Recognition of a Helical Surface on a DUF4404 Protein

A surface that mixes nonpolar side chains with charges of both signs poses a double problem: a partner must shield the nonpolar groups from water without stranding a charge or setting it against its like. The largely helical site on a DUF4404 domain-containing protein from Chlorobiaceae presented such a surface, with methionine, proline and tyrosine among acidic and basic residues. The starting design was a three-helix minibinder of 89 residues.

Target sequence: MEKQKLQELLEELHKELEQTSAVDESTTERLEALKADIGRFVKNEASLEECDEGFQENLRDAVSDFEVQHPKLSMAIQYVLDNLARMGF

Starting binder sequence: MSEELRKLFERYARYSMRAYIRAERRARRRGEKASISEEQIKEIAKELVDFIARREKVIESEEELEEAFNLALEVMKEEYEEYLRELEA

The two are predicted to dock like this:
């Protein structure tokens, strides 16, 4: 089911973010903000229907923020964005 | 492999390679020497195909995996060659 797939993707992304080491303070702050934002859905504190434009914009910003130092992470985030779009978000 | 699945791999191959190209472009703007070898592109394509195949759950054969890899590699090499031509202009 597409909703279950998205939940699994967010859980995997959250886990990858928890295991990602930042090389500087600004990257650390952006990493922590993204982990918290995604964590709301992973911990069932928010439903997937609450993936609003603000959440999606945060993901787009993260793609840009991490592309230099973490290209693989950046691709994984884009994959999440595309799956949100396929579900009509 | 279905036409829908081919389009999926083409999209992510293009996106993924463009992310690596953006990282190289930023490194060059900082004055750094940066390039991506053909062997590195092959590794990127392999990692992408493994990532997508694991999550789309519609690829069930080694033939489909090999087809997806060859497609991703072709797209990525084309993207990087186009970027290199832009550098020469």
């Amino acid at each position: 089911m597409e909703k279950q797939k998205l939940q699994e993707l967010l859980e995997e992304l959250h886990k990858e973010l928890e295991q990602t080491s930042a090389v500087d303070e600004s990257t650390t702050e952006r990493l922590e903000a993204l982990k918290a934002d995604i964590g709301r859905f992973v911990k069932n504190e928010a439903s997937l229907e609450e993936c609003d434009e603000g959440f999606q914009e945060n993901l787009r910003d993260a793609v840009s923020d991490f592309e230099v130092q973490h290209p693989k992470l950046s691709m994984a985030i884009q994959y999440v964005l595309d799956n949100l779009a396929r579900m009509g978000f | 492999m279905s036409e829908e699945l081919r389009k999926l791999f083409e999209r992510y191959a293009r996106y993924s390679m463009r992310a690596y190209i953006r990282a190289e472009r930023r490194a060059r703007r900082r004055g750094e020497k940066a390039s991506i070898s053909e062997e590195q592109i092959k590794e990127i394509a392999k990692e992408l195909v493994d990532f997508i195949a694991r999550r789309e759950k519609v690829i069930e054969s080694e033939e489909e995996l090999e087809e997806a890899f060859n497609l991703a590699l072709e797209v990525m090499k084309e993207e990087y060659e186009e970027y290199l031509r832009e550098l020469e202009a």

All structures and outcomes described here were computed, and none was measured. Each variant was made from, and compared with, the best design so far, called the template. Substitutions always refer to the binder.

1. Tyr15Asn and Phe51Leu were introduced together. Tyr15, in helix 1, had hydrogen-bonded to target Ser74 and rested against Met75 and Gln78; Phe51, in helix 2, had lain against target Met75, Ala76 and Tyr79. The binder bearing both substitutions was predicted to engage the target less tightly, and the template was kept. No reliable binding arrangement emerged. Removing two aromatic rings probably uncovered the nonpolar patch, although their separate contributions could not be resolved.

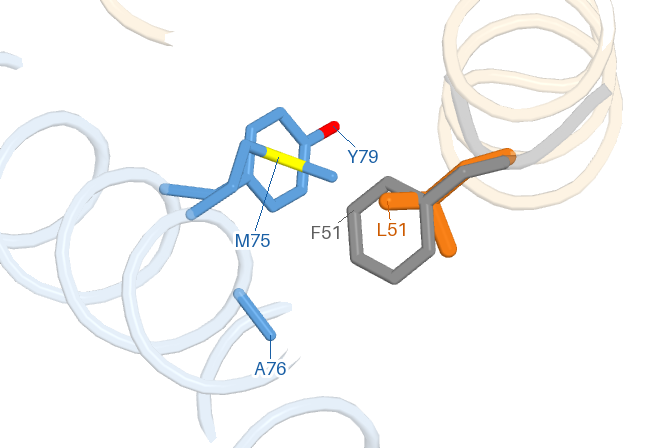
Phe51Leu, overlaid on the template's pose near target Met75, Ala76 and Tyr79, with the old side chain gray, the new one orange and target residues blue. Here and below, any dashes link polar atoms that lie close in one sampled model; the text counts only contacts that most of the models share.

2. Ser16Met replaced a helix 1 residue that only grazed target Met75. The change increased the binder's predicted affinity, and this variant became the template. Met16 lay against target Lys72. Its longer, flexible side chain probably buried nonpolar surface, such as the lysine's hydrocarbon stem, that serine could not reach.

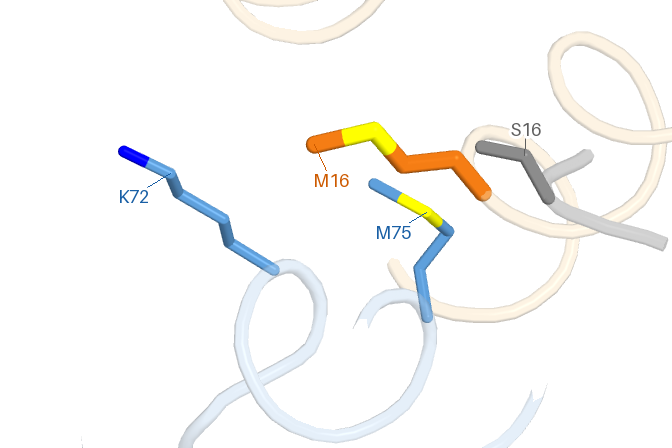
Ser16Met with target Lys72 and Met75.

3. Arg26Thr shortened a helix 1 side chain that rested on Val68, in a target loop. The variant was expected to bind about as tightly as the template and was not adopted. Thr26 made only glancing contact with the valine, suggesting that the original packing contributed little.

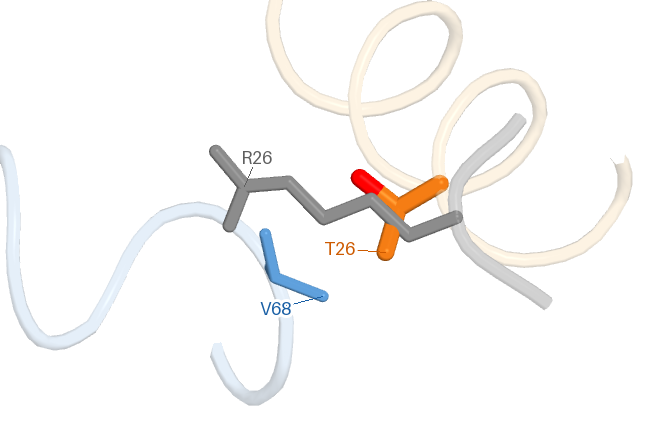
Arg26Thr with target Val68.

4. Arg11Pro altered a helix 1 residue that formed a salt bridge with target Asp82. The substitution made no appreciable difference to modelled binding, and Arg11 was retained. Pro11 had no persistent target contact, while binder Tyr15 lost its packing on target Gln78 and reached Val63. The ion pair may have been worth little because water competes well for exposed charges. Proline's usual cost to a helix was not evident in the outcome.

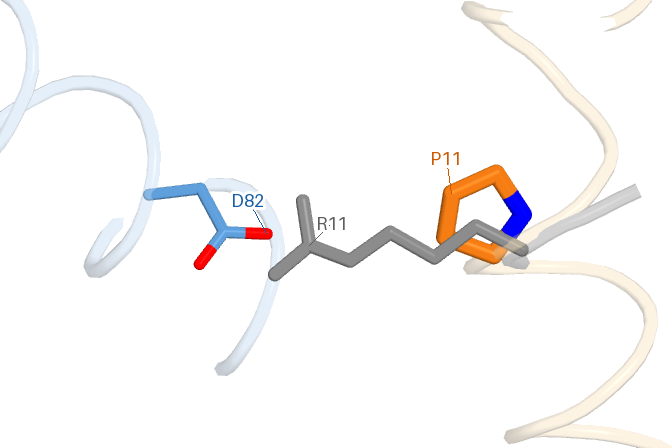
Arg11Pro with target Asp82.

5. Glu56Lys reversed the charge of a helix 2 residue that paired with target Lys5 and Arg86 and hydrogen-bonded to Tyr79. By the calculation, this was a large loss for binding, and it was discarded. The variant could not be placed reliably on the target. The likely cause was that a cation now faced two basic residues, turning attraction into repulsion, and could no longer accept the tyrosine's hydrogen bond.

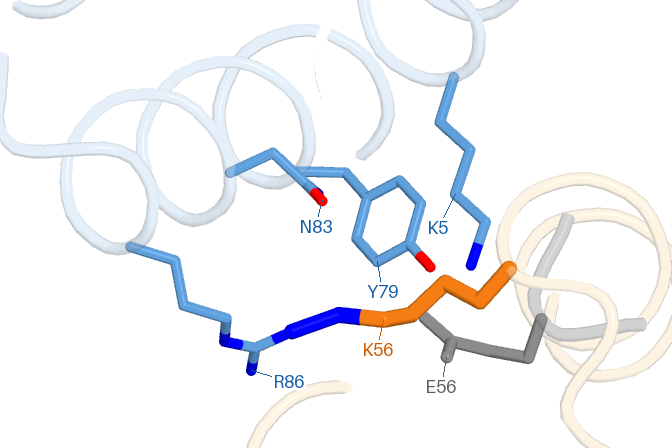
Glu56Lys with target Lys5, Tyr79, Asn83 and Arg86.

6. Arg26Ala reduced the side chain lying on target Val68 to a methyl group. The binder bearing it was predicted to engage the target about as tightly as the template, which remained in place. Ala26 made no lasting contact, again implying that this packing was dispensable.

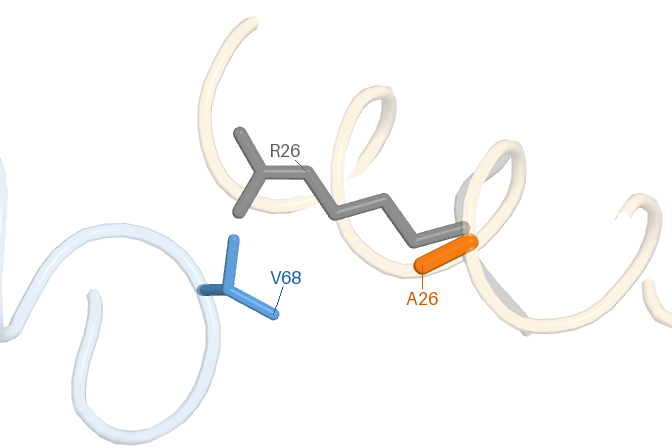
Arg26Ala with target Val68.

7. Glu88Phe changed a residue near the end of helix 3 that had no regular contact with the target. The change did not appreciably alter computed affinity and was not kept. Phe88 also stayed clear of the target, so its ring presumably had nothing there to bury.

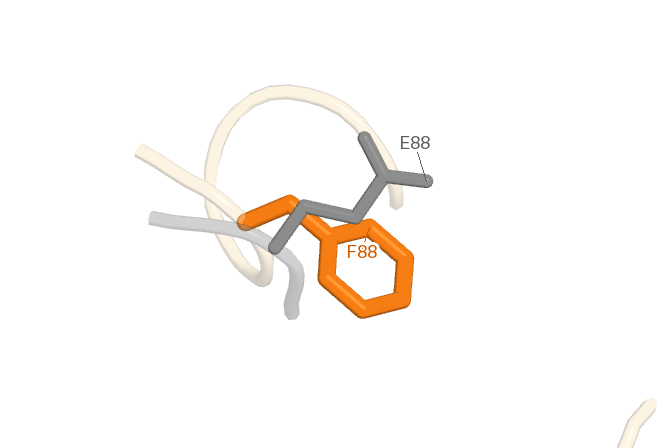
Glu88Phe, with no target residue near enough to be drawn.

8. Arg22Trp replaced a helix 1 residue that both packed against target Glu67 and formed a salt bridge with it. The variant was expected to bind less tightly and was set aside. Its position on the target was uncertain. A bulky, neutral indole could not supply the countercharge for Glu67 and may also have fitted poorly.

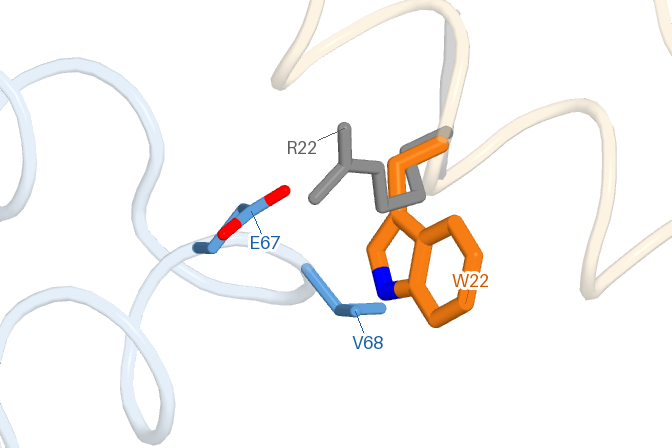
Arg22Trp with target Glu67 and Val68.

9. Arg55Trp replaced a helix 2 residue that lay against target Leu9 and Tyr79 and paired with Glu12. The substitution made little difference to predicted binding, so the template stood. Trp55 spread across target Leu9, Glu12, Leu13, Tyr79 and Val80, but the ion pair with Glu12 disappeared, as did that between binder Glu56 and target Lys5. The broader packing may merely have offset these losses.

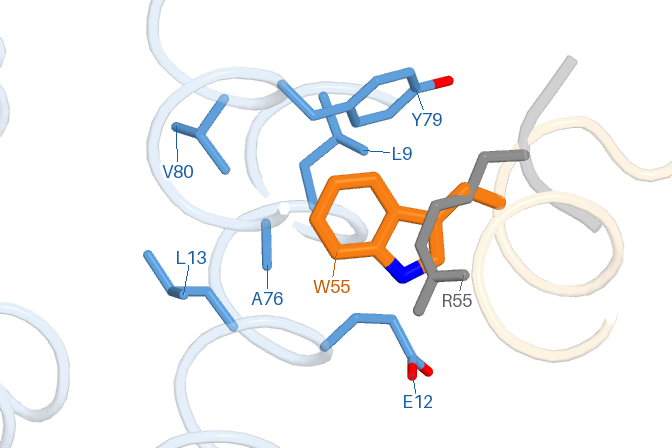
Arg55Trp with target Leu9, Glu12, Leu13, Ala76, Tyr79 and Val80.

10. Arg26Trp put an aromatic side chain where arginine had touched target Val68. In the model, this was neither a gain nor a loss for binding, and it was not carried forward. Trp26 found no stable contact, so added bulk appeared to matter as little here as truncation.

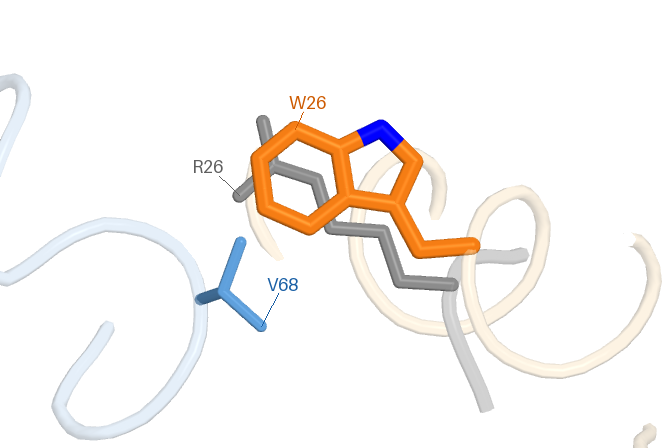
Arg26Trp with target Val68.

11. Glu47Met removed the charge from a helix 2 residue that, in this template, only brushed target Lys72. The binder bearing it was predicted to engage the target about as tightly as before, and Glu47 stayed. Met47 packed against the lysine, perhaps trading a weak electrostatic attraction for an equally modest nonpolar contact.

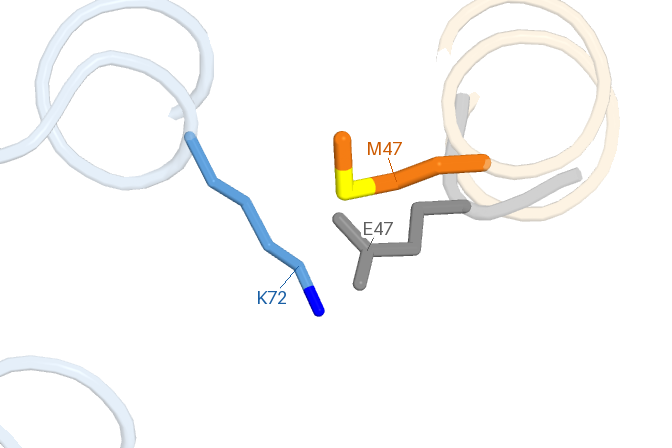
Glu47Met with target Lys72.

12. Ala19Ser and Tyr20Met together changed neighboring helix 1 residues that both rested on target Pro71. The pair left computed affinity essentially unaltered and was not adopted. Ser19 hydrogen-bonded to the backbone of target Glu67, Met20 had no sustained contact, and binder Met16 now touched Pro71. Gains and losses may have cancelled, but neither substitution was examined alone.

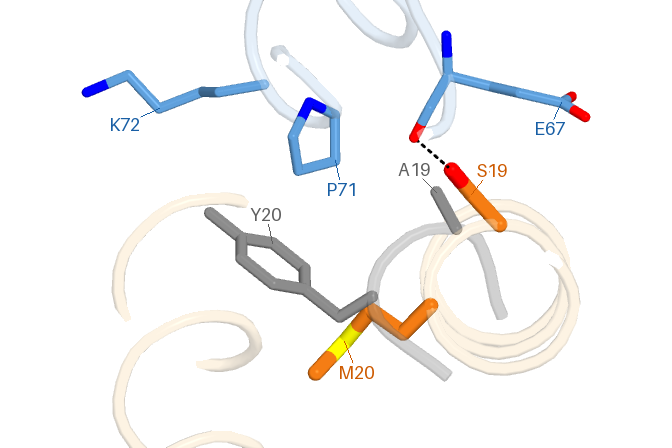
Ala19Ser and Tyr20Met with target Glu67, Pro71 and Lys72.

13. Arg22Lys and Arg55Ser were combined. Arg22 had packed and paired with target Glu67, while Arg55 had paired with target Glu12 and lain against Leu9 and Tyr79. The variant was expected to bind far more tightly and became the template. Lys22 preserved both interactions with Glu67, whereas Ser55 touched only Tyr79. Binder Phe51 gained contact with target Glu12, and binder Arg54 came near the like charge of target Lys72. A smaller residue at 55 may have let helix 2 settle differently, but the contacts did not explain so large a gain, and neither substitution could be credited alone.

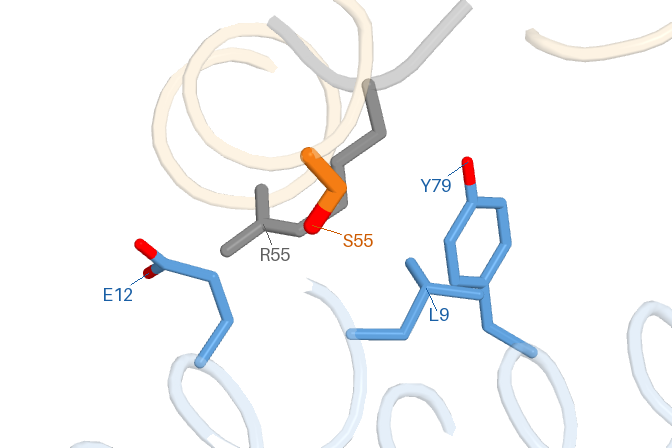
Arg55Ser with target Leu9, Glu12 and Tyr79.

14. Ala19Asn enlarged the helix 1 alanine resting on target Pro71. The substitution improved predicted binding and was incorporated into the template. Asn19 kept the packing and added a hydrogen bond to the proline's backbone. Binder Tyr15 switched its hydrogen bond from target Ser74 to Gln78, and binder Arg54 was no longer close to target Lys72. The amide's reach to a backbone carbonyl probably helped, as may the relief of repulsion.

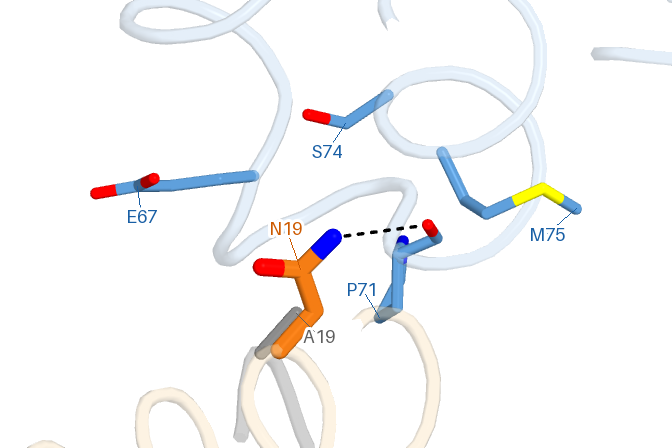
Ala19Asn with target Glu67, Pro71, Ser74 and Met75.

15. Tyr15Ile replaced the helix 1 ring that lay against target Met75 and Gln78 and hydrogen-bonded to the latter. As modelled, this was neutral for binding, and Tyr15 was retained. Ile15 kept only the Met75 contact, while binder Asn19 gained packing on target Glu67. Nonpolar cover of the methionine thus seemed more important than the hydroxyl, consistent with the earlier variant containing Tyr15Asn.

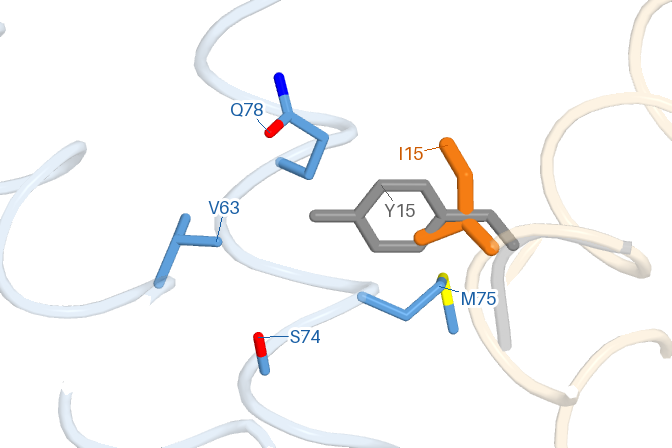
Tyr15Ile with target Val63, Ser74, Met75 and Gln78.

16. Leu48Val shortened a helix 2 side chain that packed against target Met75. The binder bearing it was predicted to engage the target less tightly, so Leu48 was kept. Val48 no longer held contact with the target, and packing was also lost between binder Phe51 and target Glu12 and between binder Lys57 and target Glu8. Binder Met16 and Asn19 gained contacts with target Pro71 and Glu67, respectively. These apparently did not compensate for a gap beside Met75 left by the shorter, branched valine.

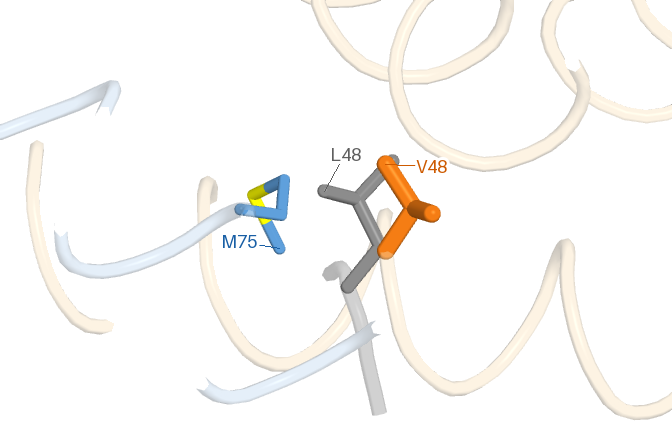
Leu48Val with target Met75.

17. Glu38Asp shortened an acidic helix 2 residue that made no persistent target contact. The change left computed affinity about the same and was not retained. Asp38 likewise lay outside the interface, which probably explained the indifference.

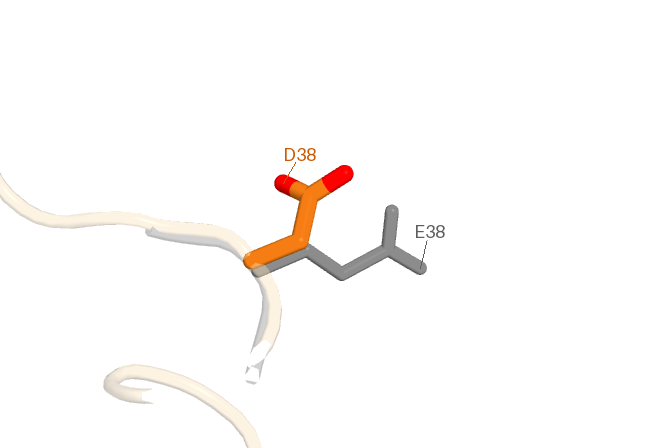
Glu38Asp, with no target residue close enough to be shown.

18. Arg26Gln placed a neutral polar residue where arginine rested on target Val68. The variant was expected to bind about as tightly as the template and was not adopted. Gln26 preserved the valine contact, but neither that contact nor a positive charge seemed to matter at this position.

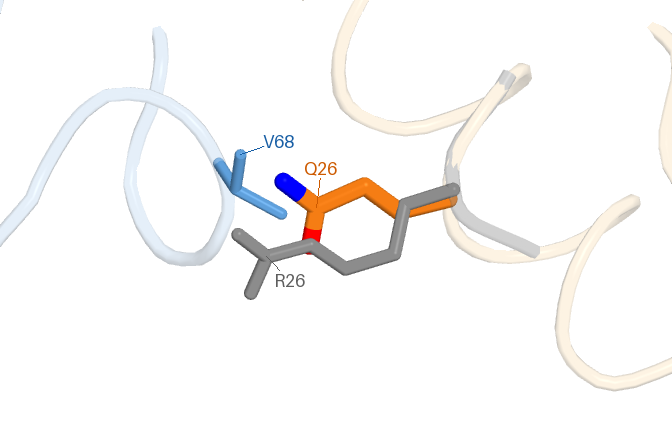
Arg26Gln with target Val68.

The best design overall was variant 14, carrying Ser16Met, Ala19Asn, Arg22Lys and Arg55Ser. It was predicted to bind far better than the starting design, and its interface was modelled with confidence. In that model, binder Arg54 formed a salt bridge with target Glu12.

Final binder sequence: MSEELRKLFERYARYMMRNYIKAERRARRRGEKASISEEQIKEIAKELVDFIARSEKVIESEEELEEAFNLALEVMKEEYEEYLRELEA

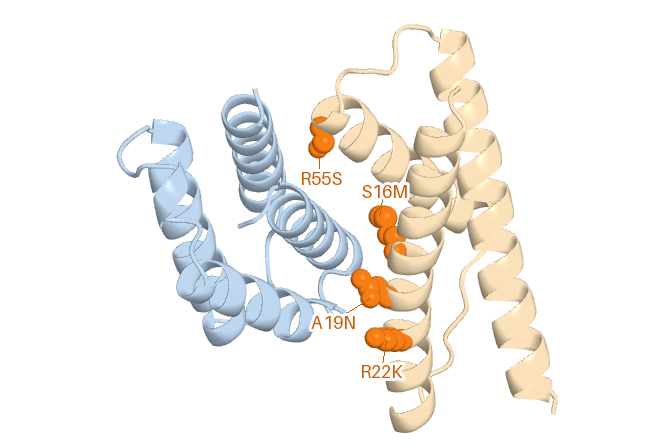
The final complex, with the target pale blue, the binder pale orange and the side chains that differ from the start as orange spheres.

For this target, the predictions favored close nonpolar cover of Met75, Ala76 and Tyr79, supplied by binder helices 1 and 2. This meant leucine's reach at binder position 48, a sizeable hydrophobic residue at 15 and probably phenylalanine at 51, although that position was never varied alone. They also favored methionine at 16, against target Lys72 and Met75, and asparagine at 19, hydrogen-bonded to the backbone of target Pro71. The preferred charges were an acid at binder position 56, facing target Lys5, and a base at 22, facing target Glu67. Lysine at 22 with serine at 55 was strongly favored as a pair, whereas added bulk at 55 brought no predicted benefit.

Binder positions 11, 26, 38, 47 and 88 tolerated the substitutions tried but offered no gain. The changes the predictions advised against were a positive charge at 56, a bulky neutral residue at 22, a shorter side chain at 48, and the joint replacement of the rings at 15 and 51 by smaller residues.